Substitutions in a minibinder against a pyridoxamine 5'-phosphate oxidase domain protein

The target was the pyridoxamine 5'-phosphate oxidase N-terminal domain-containing protein.

Target sequence: MASWQEFEKEIPDLAARVVASMGKGRHKTMATLRADGSPRISGTEVEFKDGEVWIGSMPGAVKALDLRRDGRVAIHSPSDDPDDANPGAWSGDAKLSGRAVEVDDAAVLQAYGGPPGQEFHLFRIDVSEVVFTRVDEEGEHLVVDMWHEGRGRRVVRRK

Starting binder sequence: SVEEFEEILANLDDLEEYVENHILSILEIAEIEDILDEVEEIAREESDDPEYRAEVAQLYQRLVEIHAEARAKRAEARAQ

Folding the sequences together gives this model.
């Protein structure tokens, strides 16, 4: 696992594209694991702050309990479609996967959540895979720009 | 499972306080409904322990009340 900050320092242009894609909407799609290992899809807000990726959740949310039990997580940017008339102008989409690490330090919780005394769950996401997908400027290829921890960056072009 | 029950129960006071202090979004209200669904699954698990079954039912009922409060507060806020 790498911290987001470590990934961002290694590949800053890919990190910037992912942040921009995630910022296209308030709610991202998150995959977590139920107690029996089956998948759960949840809507979630994701914040990129101070070089980290954060998920906050109200107390007792089942997605948060899933992450406490098993931190494996994947997040996809808000959905949109390329315009068939101008596919190269599509801003792309992004996904990341890795492991959620719950933060229980009171000072960190207060700095993230604002007013003191509010209870909530806070997770930092460490990454093992980051992917940005776009269409090339000519509109001819799907460009998949990916990074895997231990394997580095790879770009694949598909028609 | 008993572990899932205990996890939900352990966070219930904080959830109640959160609902008291905030106007929940539609997404947050749906998250309470997801908790209710999880407790319904726990209640369907076979158990010969009537005390445990009663505890699960009490947790469910408390969540129903928290959910109703969140919905009522949101409805009142939107009316203004």
């Amino acid at each position: 696992m790498a911290s987001w900050q470590e990934f961002e320092k290694e590949i800053p242009d890919l990190a910037a594209r992912v942040v921009a894609s995630m910022g296209k909407g308030r709610h991202k799609t998150m995959a977590t694991l139920r107690a029996d290992g089956s998948p759960r899809i949840s809507g979630t807000e994701v914040e990129f702050k101070d070089g980290e990726v954060w998920i906050g959740s109200m107390p007792g949310a089942v997605k948060a309990l899933d992450l406490r039990r098993d931190g494996r997580v994947a997040i996809h940017s808000p959905s949109d479609d390329p315009d068939d008339a101008n596919p190269g102008a599509w801003s792309g989409d992004a996904k990341l996967s890795g492991r959620a690490v719950e933060v229980d330090d009171a000072a960190v919780l207060q700095a993230y959540g604002g007013p003191p005394g509010q209870e909530f769950h806070l997770f930092r996401i460490d990454v093992s895979e980051v992917v940005f997908t776009r269409v090339d400027e000519e509109g001819e290829h799907l460009v998949v720009d990916m990074w895997h921890e231990g394997r580095g960056r790879r770009v694949v072009r598909r028609k | 499972s008993v572990e899932e029950f205990e996890e939900i129960l352990a966070n219930l006071d904080d959830l109640e306080e959160y609902v008291e202090n905030h106007i929940l979004s539609i997404l947050e209200i749906a998250e309470i409904e997801d908790i209710l669904d999880e407790v319904e699954e726990i209640a369907r698990e076979e158990s010969d322990d009537p005390e445990y079954r009663a505890e699960v039912a009490q947790l469910y009922q408390r969540l129903v009340e928290i959910h109703a409060e969140a919905r009522a507060k949101r409805a009142e806020a939107r009316a203004q």

All structures and binding effects described here were inferred by computation, not observed in experiments.

The first design made the Leu15Tyr substitution in the binder, which was expected to lower affinity for the target. Leu15, in the binder's first helix, lay against the target loop residues Met58 and Pro59. Tyrosine kept both partners, and the binder's Tyr18 and Leu27 even picked up contacts, so the contacts did not explain the loss. A larger ring with a polar tip may have suited this nonpolar spot less well. The starting sequence remained the baseline, the best design so far and the one on which the next was built.

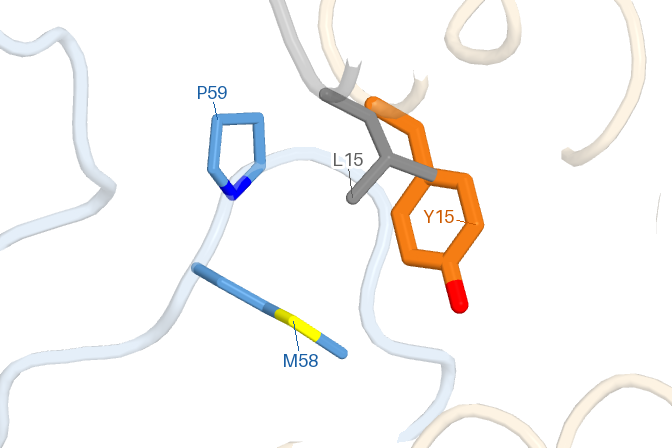
Leu15Tyr beside target Met58 and Pro59, with the old side chain in gray, the new one in orange and target residues in blue. The close-ups each come from a single predicted structure, whose polar contacts are dashed; the description keeps to bonds found in a majority of the models.

The next design carried Glu28Asp, and predicted affinity was about maintained. Glu28, in the binder's second helix, rested against target Met58, while aspartate, one methylene shorter, only grazed it. Loosening that contact apparently cost little and brought no benefit, and the baseline kept glutamate.

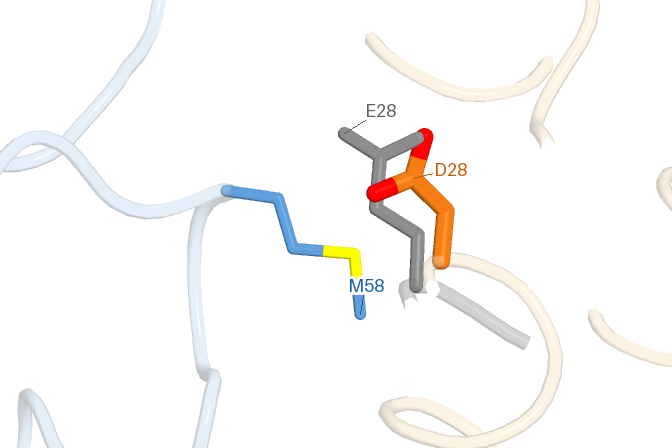
Glu28Asp beside target Met58.

The Asn11Asp design looked like a large step backward in predicted binding. Asn11, in the binder's first helix, had sat against target Gly60, but the variant could not be placed on the target with confidence. The two side chains are nearly the same size, which suggested that the added negative charge or the loss of the amide was poorly tolerated so close to the target's backbone. Asn11 stayed.

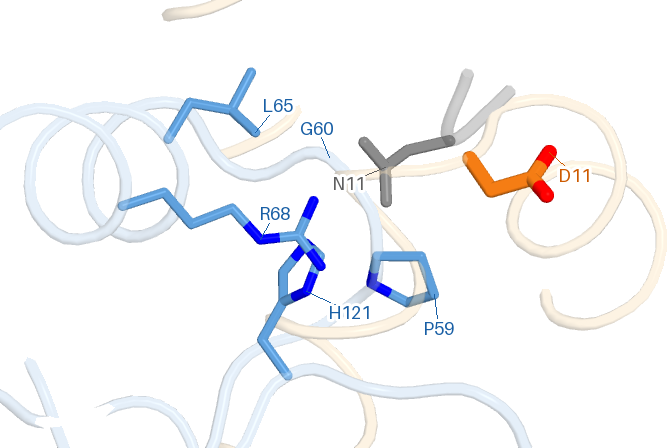
Asn11Asp laid onto the earlier design's pose, with target Pro59, Gly60, Leu65, Arg68 and His121.

With Tyr18Trp, the binder was predicted to bind the target better. Tyrosine at this first-helix position had touched target Met58 and Pro59. Tryptophan kept them and also reached target Pro115 and Phe120. Its broad indole ring probably helped by spanning nonpolar surfaces on separate target loops, and proline and phenylalanine are both good partners for an aromatic face. This design became the baseline.

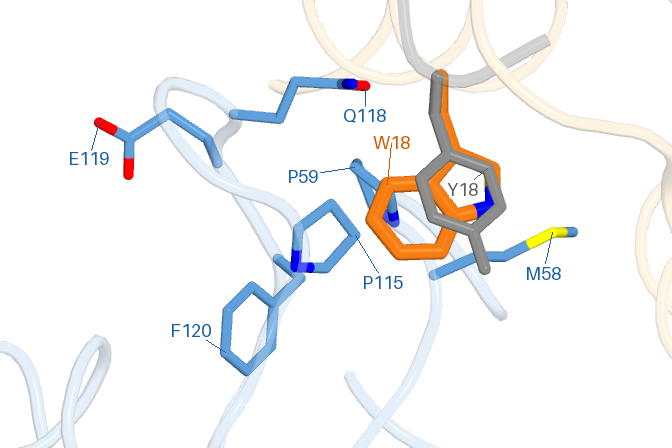
Tyr18Trp among target Met58, Pro59, Pro115, Gln118, Glu119 and Phe120.

Within the binder that now carried Trp18, the Leu15Tyr substitution greatly decreased predicted affinity. Leucine had still contacted target Met58 and Pro59, whereas the tyrosine variant gave no reliable bound arrangement. Binder positions 15 and 18 are about one helical turn apart, so two bulky rings may have crowded the same stretch of target, although there was no dependable structure to confirm it. The substitution was dropped.

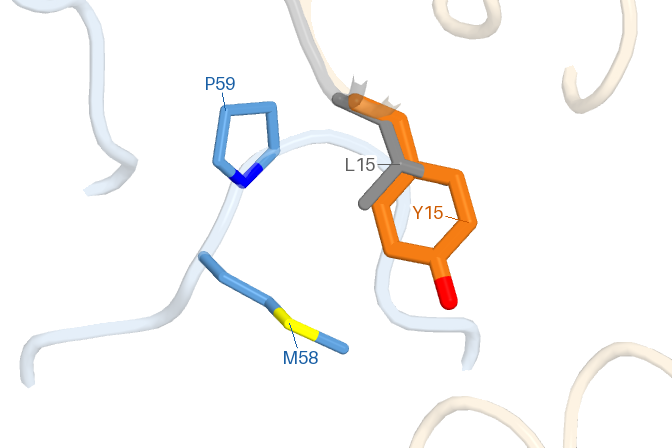
Leu15Tyr in the Trp18 binder, beside target Met58 and Pro59.

Asp14Asn in the binder was expected to leave affinity essentially intact. Asp14, in the first helix, lay against target Pro59 and Glu119, which put one acid next to another. Asparagine kept these contacts and added a hydrogen bond to Glu119. Trading a like-charge pairing for a hydrogen bond looked attractive, but it brought no clear gain, and the baseline kept Asp14.

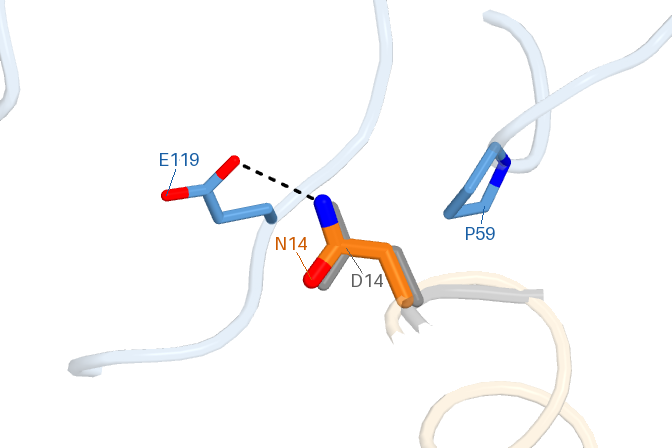
Asp14Asn beside target Pro59 and Glu119.

The next design carried Trp18Leu, and predicted affinity worsened. Leucine held on to target Met58 and met target Gln118, with a backbone hydrogen bond, but it gave up the tryptophan's contacts with target Pro59, Pro115 and Phe120. Other contacts shifted too: binder Leu15 left target Met58 and Pro59, and binder Glu7 exchanged its salt bridge to target Arg69 for contact with target Leu65. The smaller side chain seemed unable to span the loops as the indole had. Trp18 was retained.

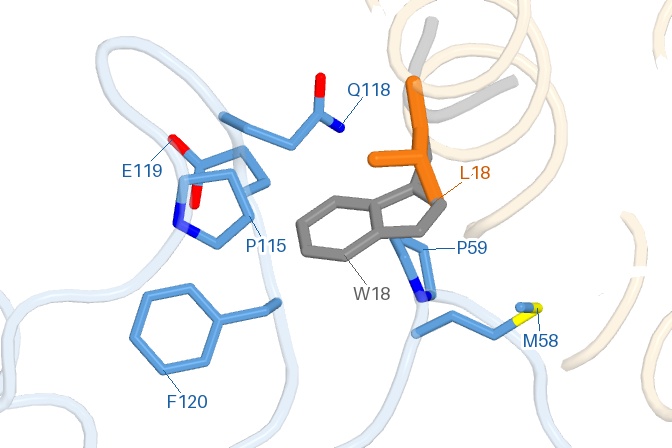
Trp18Leu among target Met58, Pro59, Pro115, Gln118, Glu119 and Phe120.

The Glu28Phe design looked like a major setback for modelled binding. Phenylalanine contacted target Met58, as glutamate had. Elsewhere, binder Ile35 gained contact with target Ala61, and binder Glu7 lost its salt bridge to target Arg69. These modest changes did not account well for so large a drop. Since aspartate had been tolerated here, either the ring's bulk or the missing negative charge could have been responsible. The baseline was unchanged.

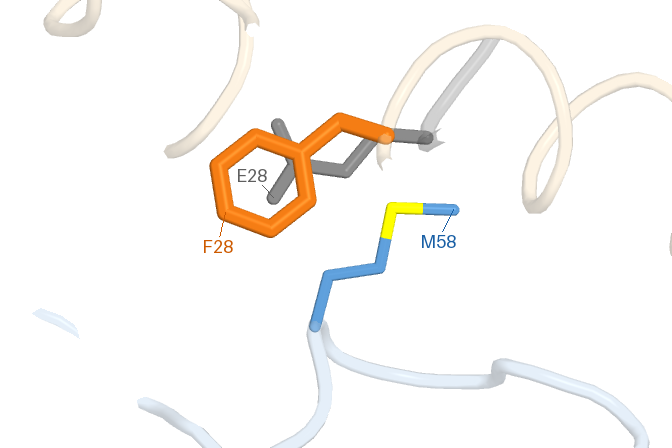
Glu28Phe beside target Met58.

With Glu7Ile, the binder was predicted to bind the target worse. Glu7, early in the binder's first helix, had formed a salt bridge with Arg69 on a target helix. Isoleucine leaned on target Leu65 instead, while binder Leu15 lost touch with target Pro59 and binder Glu31 reached target Ala61. In this setting, the new nonpolar contact apparently did not repay what was lost. Glu7 stayed in the baseline.

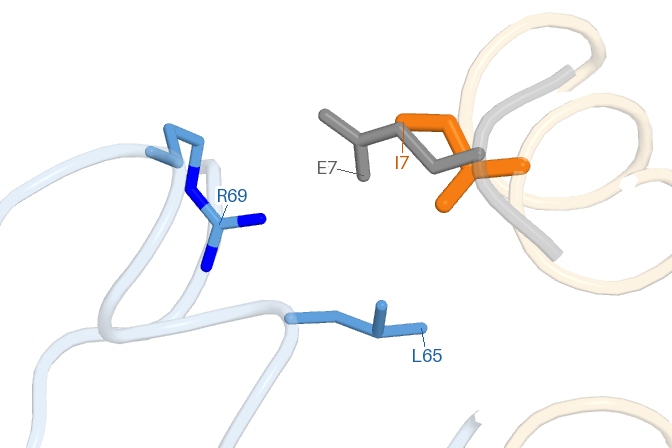
Glu7Ile beside target Leu65 and Arg69.

Within the binder, the combination of Glu4Ser, Glu7Ala, Glu17Lys and Glu38Leu did not appreciably alter predicted affinity. In the first helix, Ser4 lost the glutamate's contact with target Ala35, and Ala7 touched target Leu65 in place of the bridge to target Arg69. Lys17 brushed target Gln118, staying as peripheral as the glutamate had been. In the second helix, Leu38 lay against target Val62 and gave up salt bridges to target Arg34 and Arg40. Those bridges were thus dispensable in this combination, although gains and losses may have cancelled. None of the four substitutions was carried forward.

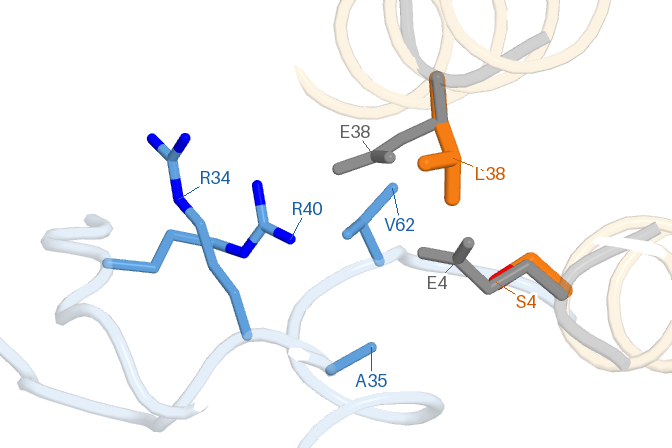
Glu38Leu and Glu4Ser with target Arg34, Ala35, Arg40 and Val62.

Leu15Phe in the binder was expected to lower affinity. Phenylalanine kept the leucine's contact with target Met58 but lost target Pro59, and binder Ile35 came away from target Gly60. Because phenylalanine has no hydroxyl, polarity alone could not explain the results at this position. The size or flat shape of an aromatic ring was the likelier common problem, and Leu15 remained.

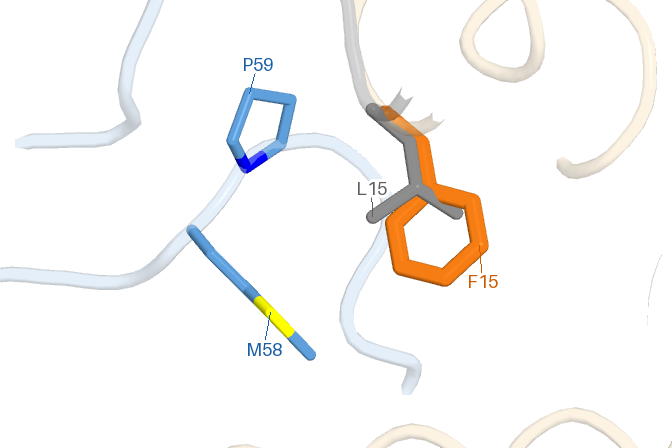
Leu15Phe beside target Met58 and Pro59.

The next design carried Glu31Asp, and predicted affinity improved. Glu31, in the binder's second helix, had formed a salt bridge with target Lys63. Aspartate preserved the bridge and also nestled against that lysine and target Ala61. Binder Leu27, Ile32 and Ile35 gained contacts with target Thr44, Met58 and Ala61, respectively, while binder Leu15 lost target Pro59 and binder Ile35 lost target Gly60. The shorter acid may have let the helix settle closer without sacrificing the charge pair. This design, with Trp18 and Asp31, became the baseline.

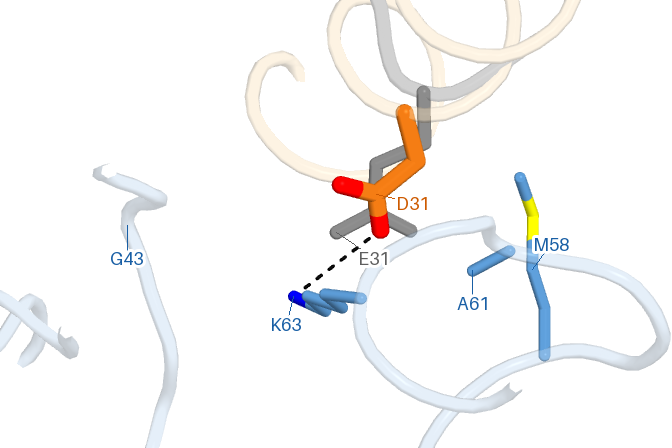
Glu31Asp among target Gly43, Met58, Ala61 and Lys63.

The Ile35Gln design looked like a wash for predicted binding. Isoleucine, in the second helix, had covered target Ala61 and Val62, whereas glutamine made a hydrogen bond to the backbone of target Gly60. Binder Asp34 gained contact with target Val62, and binder His22 lost its hydrogen bond to target Gln118. The exchanges seemed roughly to balance, and the baseline kept Ile35.

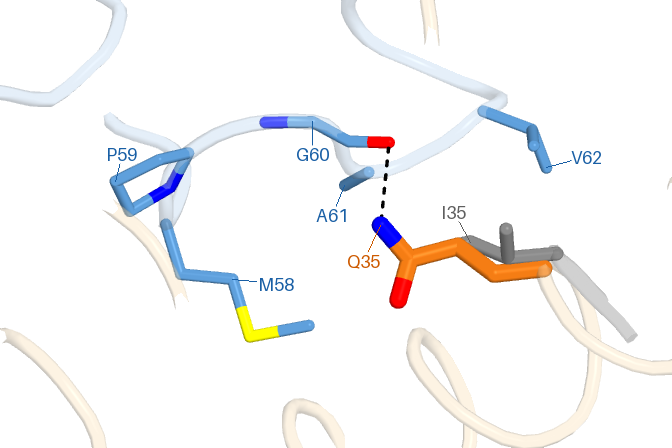
Ile35Gln beside the target stretch from Met58 to Val62.

With Glu38Met, the binder was predicted to bind far worse. Binder Glu38 had paired with target Arg34 and Arg40 and touched target Val62, and no trustworthy complex emerged for the variant. Losing an acid beside those arginines was a plausible cause but not a complete one, since leucine had been tolerated here alongside three other substitutions. The cost probably depended on the replacement or on the surrounding sequence. Glu38 was kept.

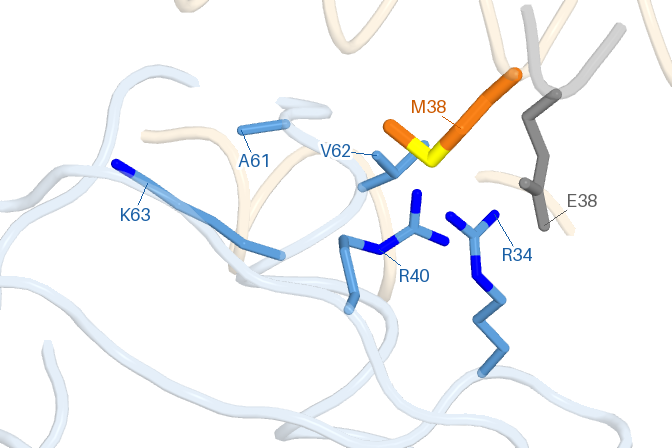
Glu38Met laid onto the earlier design's pose, with target Arg34, Arg40, Ala61, Val62 and Lys63.

Within the binder, the Ile32Val substitution sharply decreased predicted affinity. Ile32, in the second helix, had pressed against target Met58, and with valine the binder's placement became uncertain. Valine is only one carbon smaller, so the result suggested that a close fit around the methionine mattered, though no reliable new contacts were available to show it. The baseline kept isoleucine.

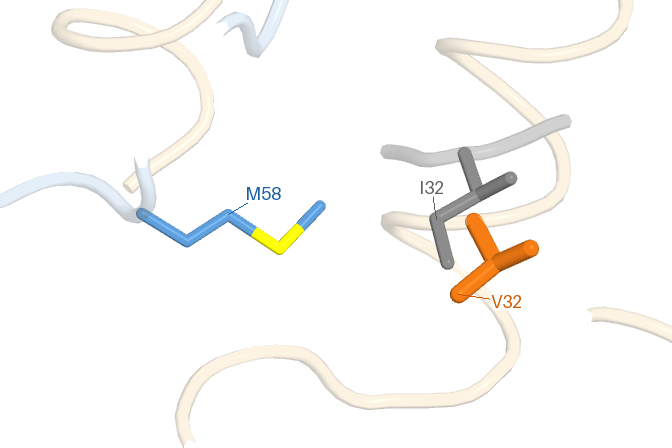
Ile32Val laid onto the earlier design's pose, beside target Met58.

Asp34Arg in the binder was expected to lower affinity greatly. Asp34, in the second helix, had only skimmed target Ser42 and Val62. Arginine found no lasting partner, and binder His22 lost its hydrogen bond to target Gln118. Direct contacts explained little of the drop. One possibility was that a positive charge was unwelcome on a helix facing target Arg34, Arg40 and Lys63. The substitution was not kept.

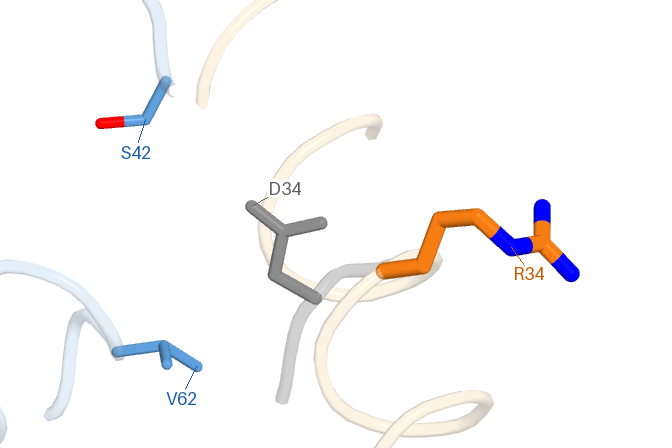
Asp34Arg beside target Ser42 and Val62.

The next design carried Asp31Asn, and predicted affinity worsened. Asparagine touched target Met58 and Ala61 but lost the aspartate's contact and salt bridge with target Lys63. Binder Ile35 regained target Gly60, and binder His22 again lost its hydrogen bond. Because the amide is about the size of the acid, this comparison suggested that Asp31 owed its advantage to charge as well as short length. Asp31 stayed.

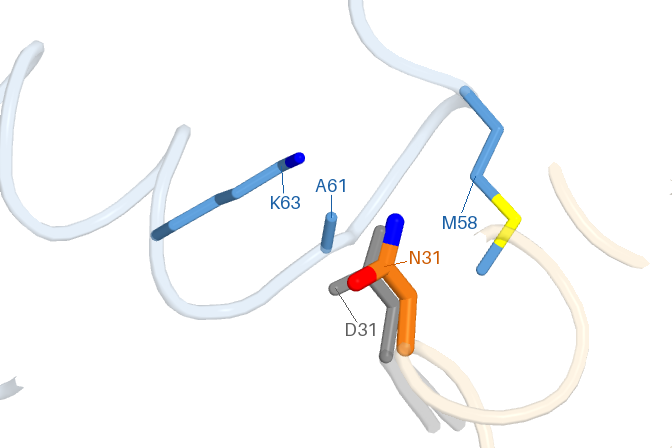
Asp31Asn among target Met58, Ala61 and Lys63.

The design combining Ile8Leu, His22Leu, Leu27Asn and Ile35Gln looked like an improvement in predicted binding. In the binder's first helix, Leu8 settled against target Leu65, which isoleucine had hardly reached. In the binder's connecting loop, Leu22 replaced the hydrogen bond to target Gln118 with nonpolar contact to target Pro115. In the second helix, Asn27 stayed against target His27 and hydrogen-bonded to it, giving up target Gly43 and Thr44. Binder Gln35 lay against target Gly60 and bonded to its backbone, in place of the isoleucine's contacts with target Ala61 and Val62.

Around these substitutions, binder Glu7, Asn11 and Trp18 gained contacts with target Leu65, Pro59 and Gln118, respectively. The salt bridges to target Arg69 and Arg34 were lost, and binder Asp31 kept its charge pair with target Lys63 but no longer nestled against it. No single substitution could take the credit, and the only one tried alone, Ile35Gln, had been neutral. All four were carried forward.

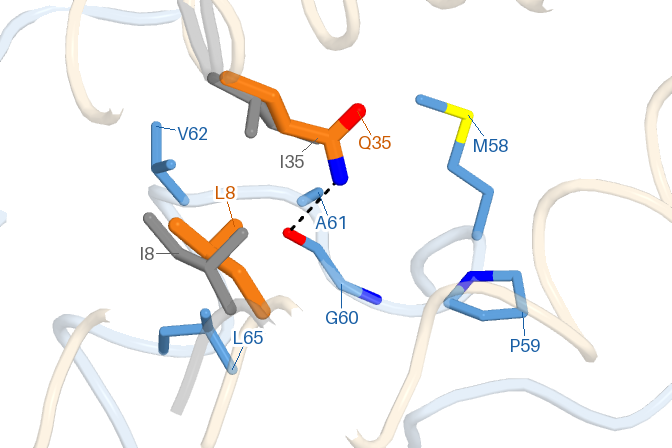
Ile35Gln and Ile8Leu with target Met58, Pro59, Gly60, Ala61, Val62 and Leu65.

That design was the best overall. It carried Ile8Leu, Tyr18Trp, His22Leu, Leu27Asn, Glu31Asp and Ile35Gln, its interface was modelled with confidence, and it was predicted to bind far better than the starting binder.

Final binder sequence: SVEEFEELLANLDDLEEWVENLILSINEIADIEDQLDEVEEIAREESDDPEYRAEVAQLYQRLVEIHAEARAKRAEARAQ

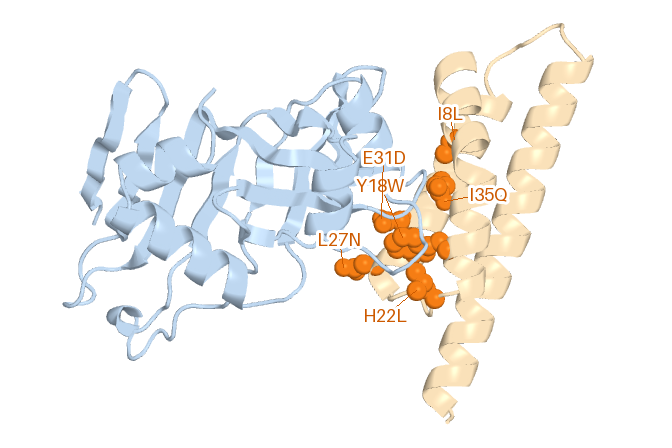
The whole final complex, with the target in pale blue, the binder in pale orange and the side chains that differ from the start as orange spheres.

Taken together, the predictions favored a binder whose two helices fitted closely around the target stretch from Met58 to Lys63. At binder position 18 they favored tryptophan, which linked target Met58 and Pro59 to target Pro115 and Phe120. Around the same methionine they preferred aliphatic side chains of a particular size, binder Leu15 and Ile32. They also favored a neutral amide at binder position 11, next to target Gly60, and a short acid at position 31, facing target Lys63. Glutamate was the safer choice at position 38, near target Arg40. Leucines at binder positions 8 and 22 and hydrogen-bonding amides at 27 and 35 were favored as a group, while positions 14 and 28 tolerated conservative substitutions.

In the binder, the predictions disfavored aromatic rings at positions 15 and 28, smaller side chains at 18 and 32, and an acid at 11. They also disfavored isoleucine at position 7, where the final design's glutamate paired with target Arg68. Along the second helix, each single substitution that removed an acid lowered predicted affinity, so the predictions favored keeping that face negatively charged opposite the target's lysine and arginines.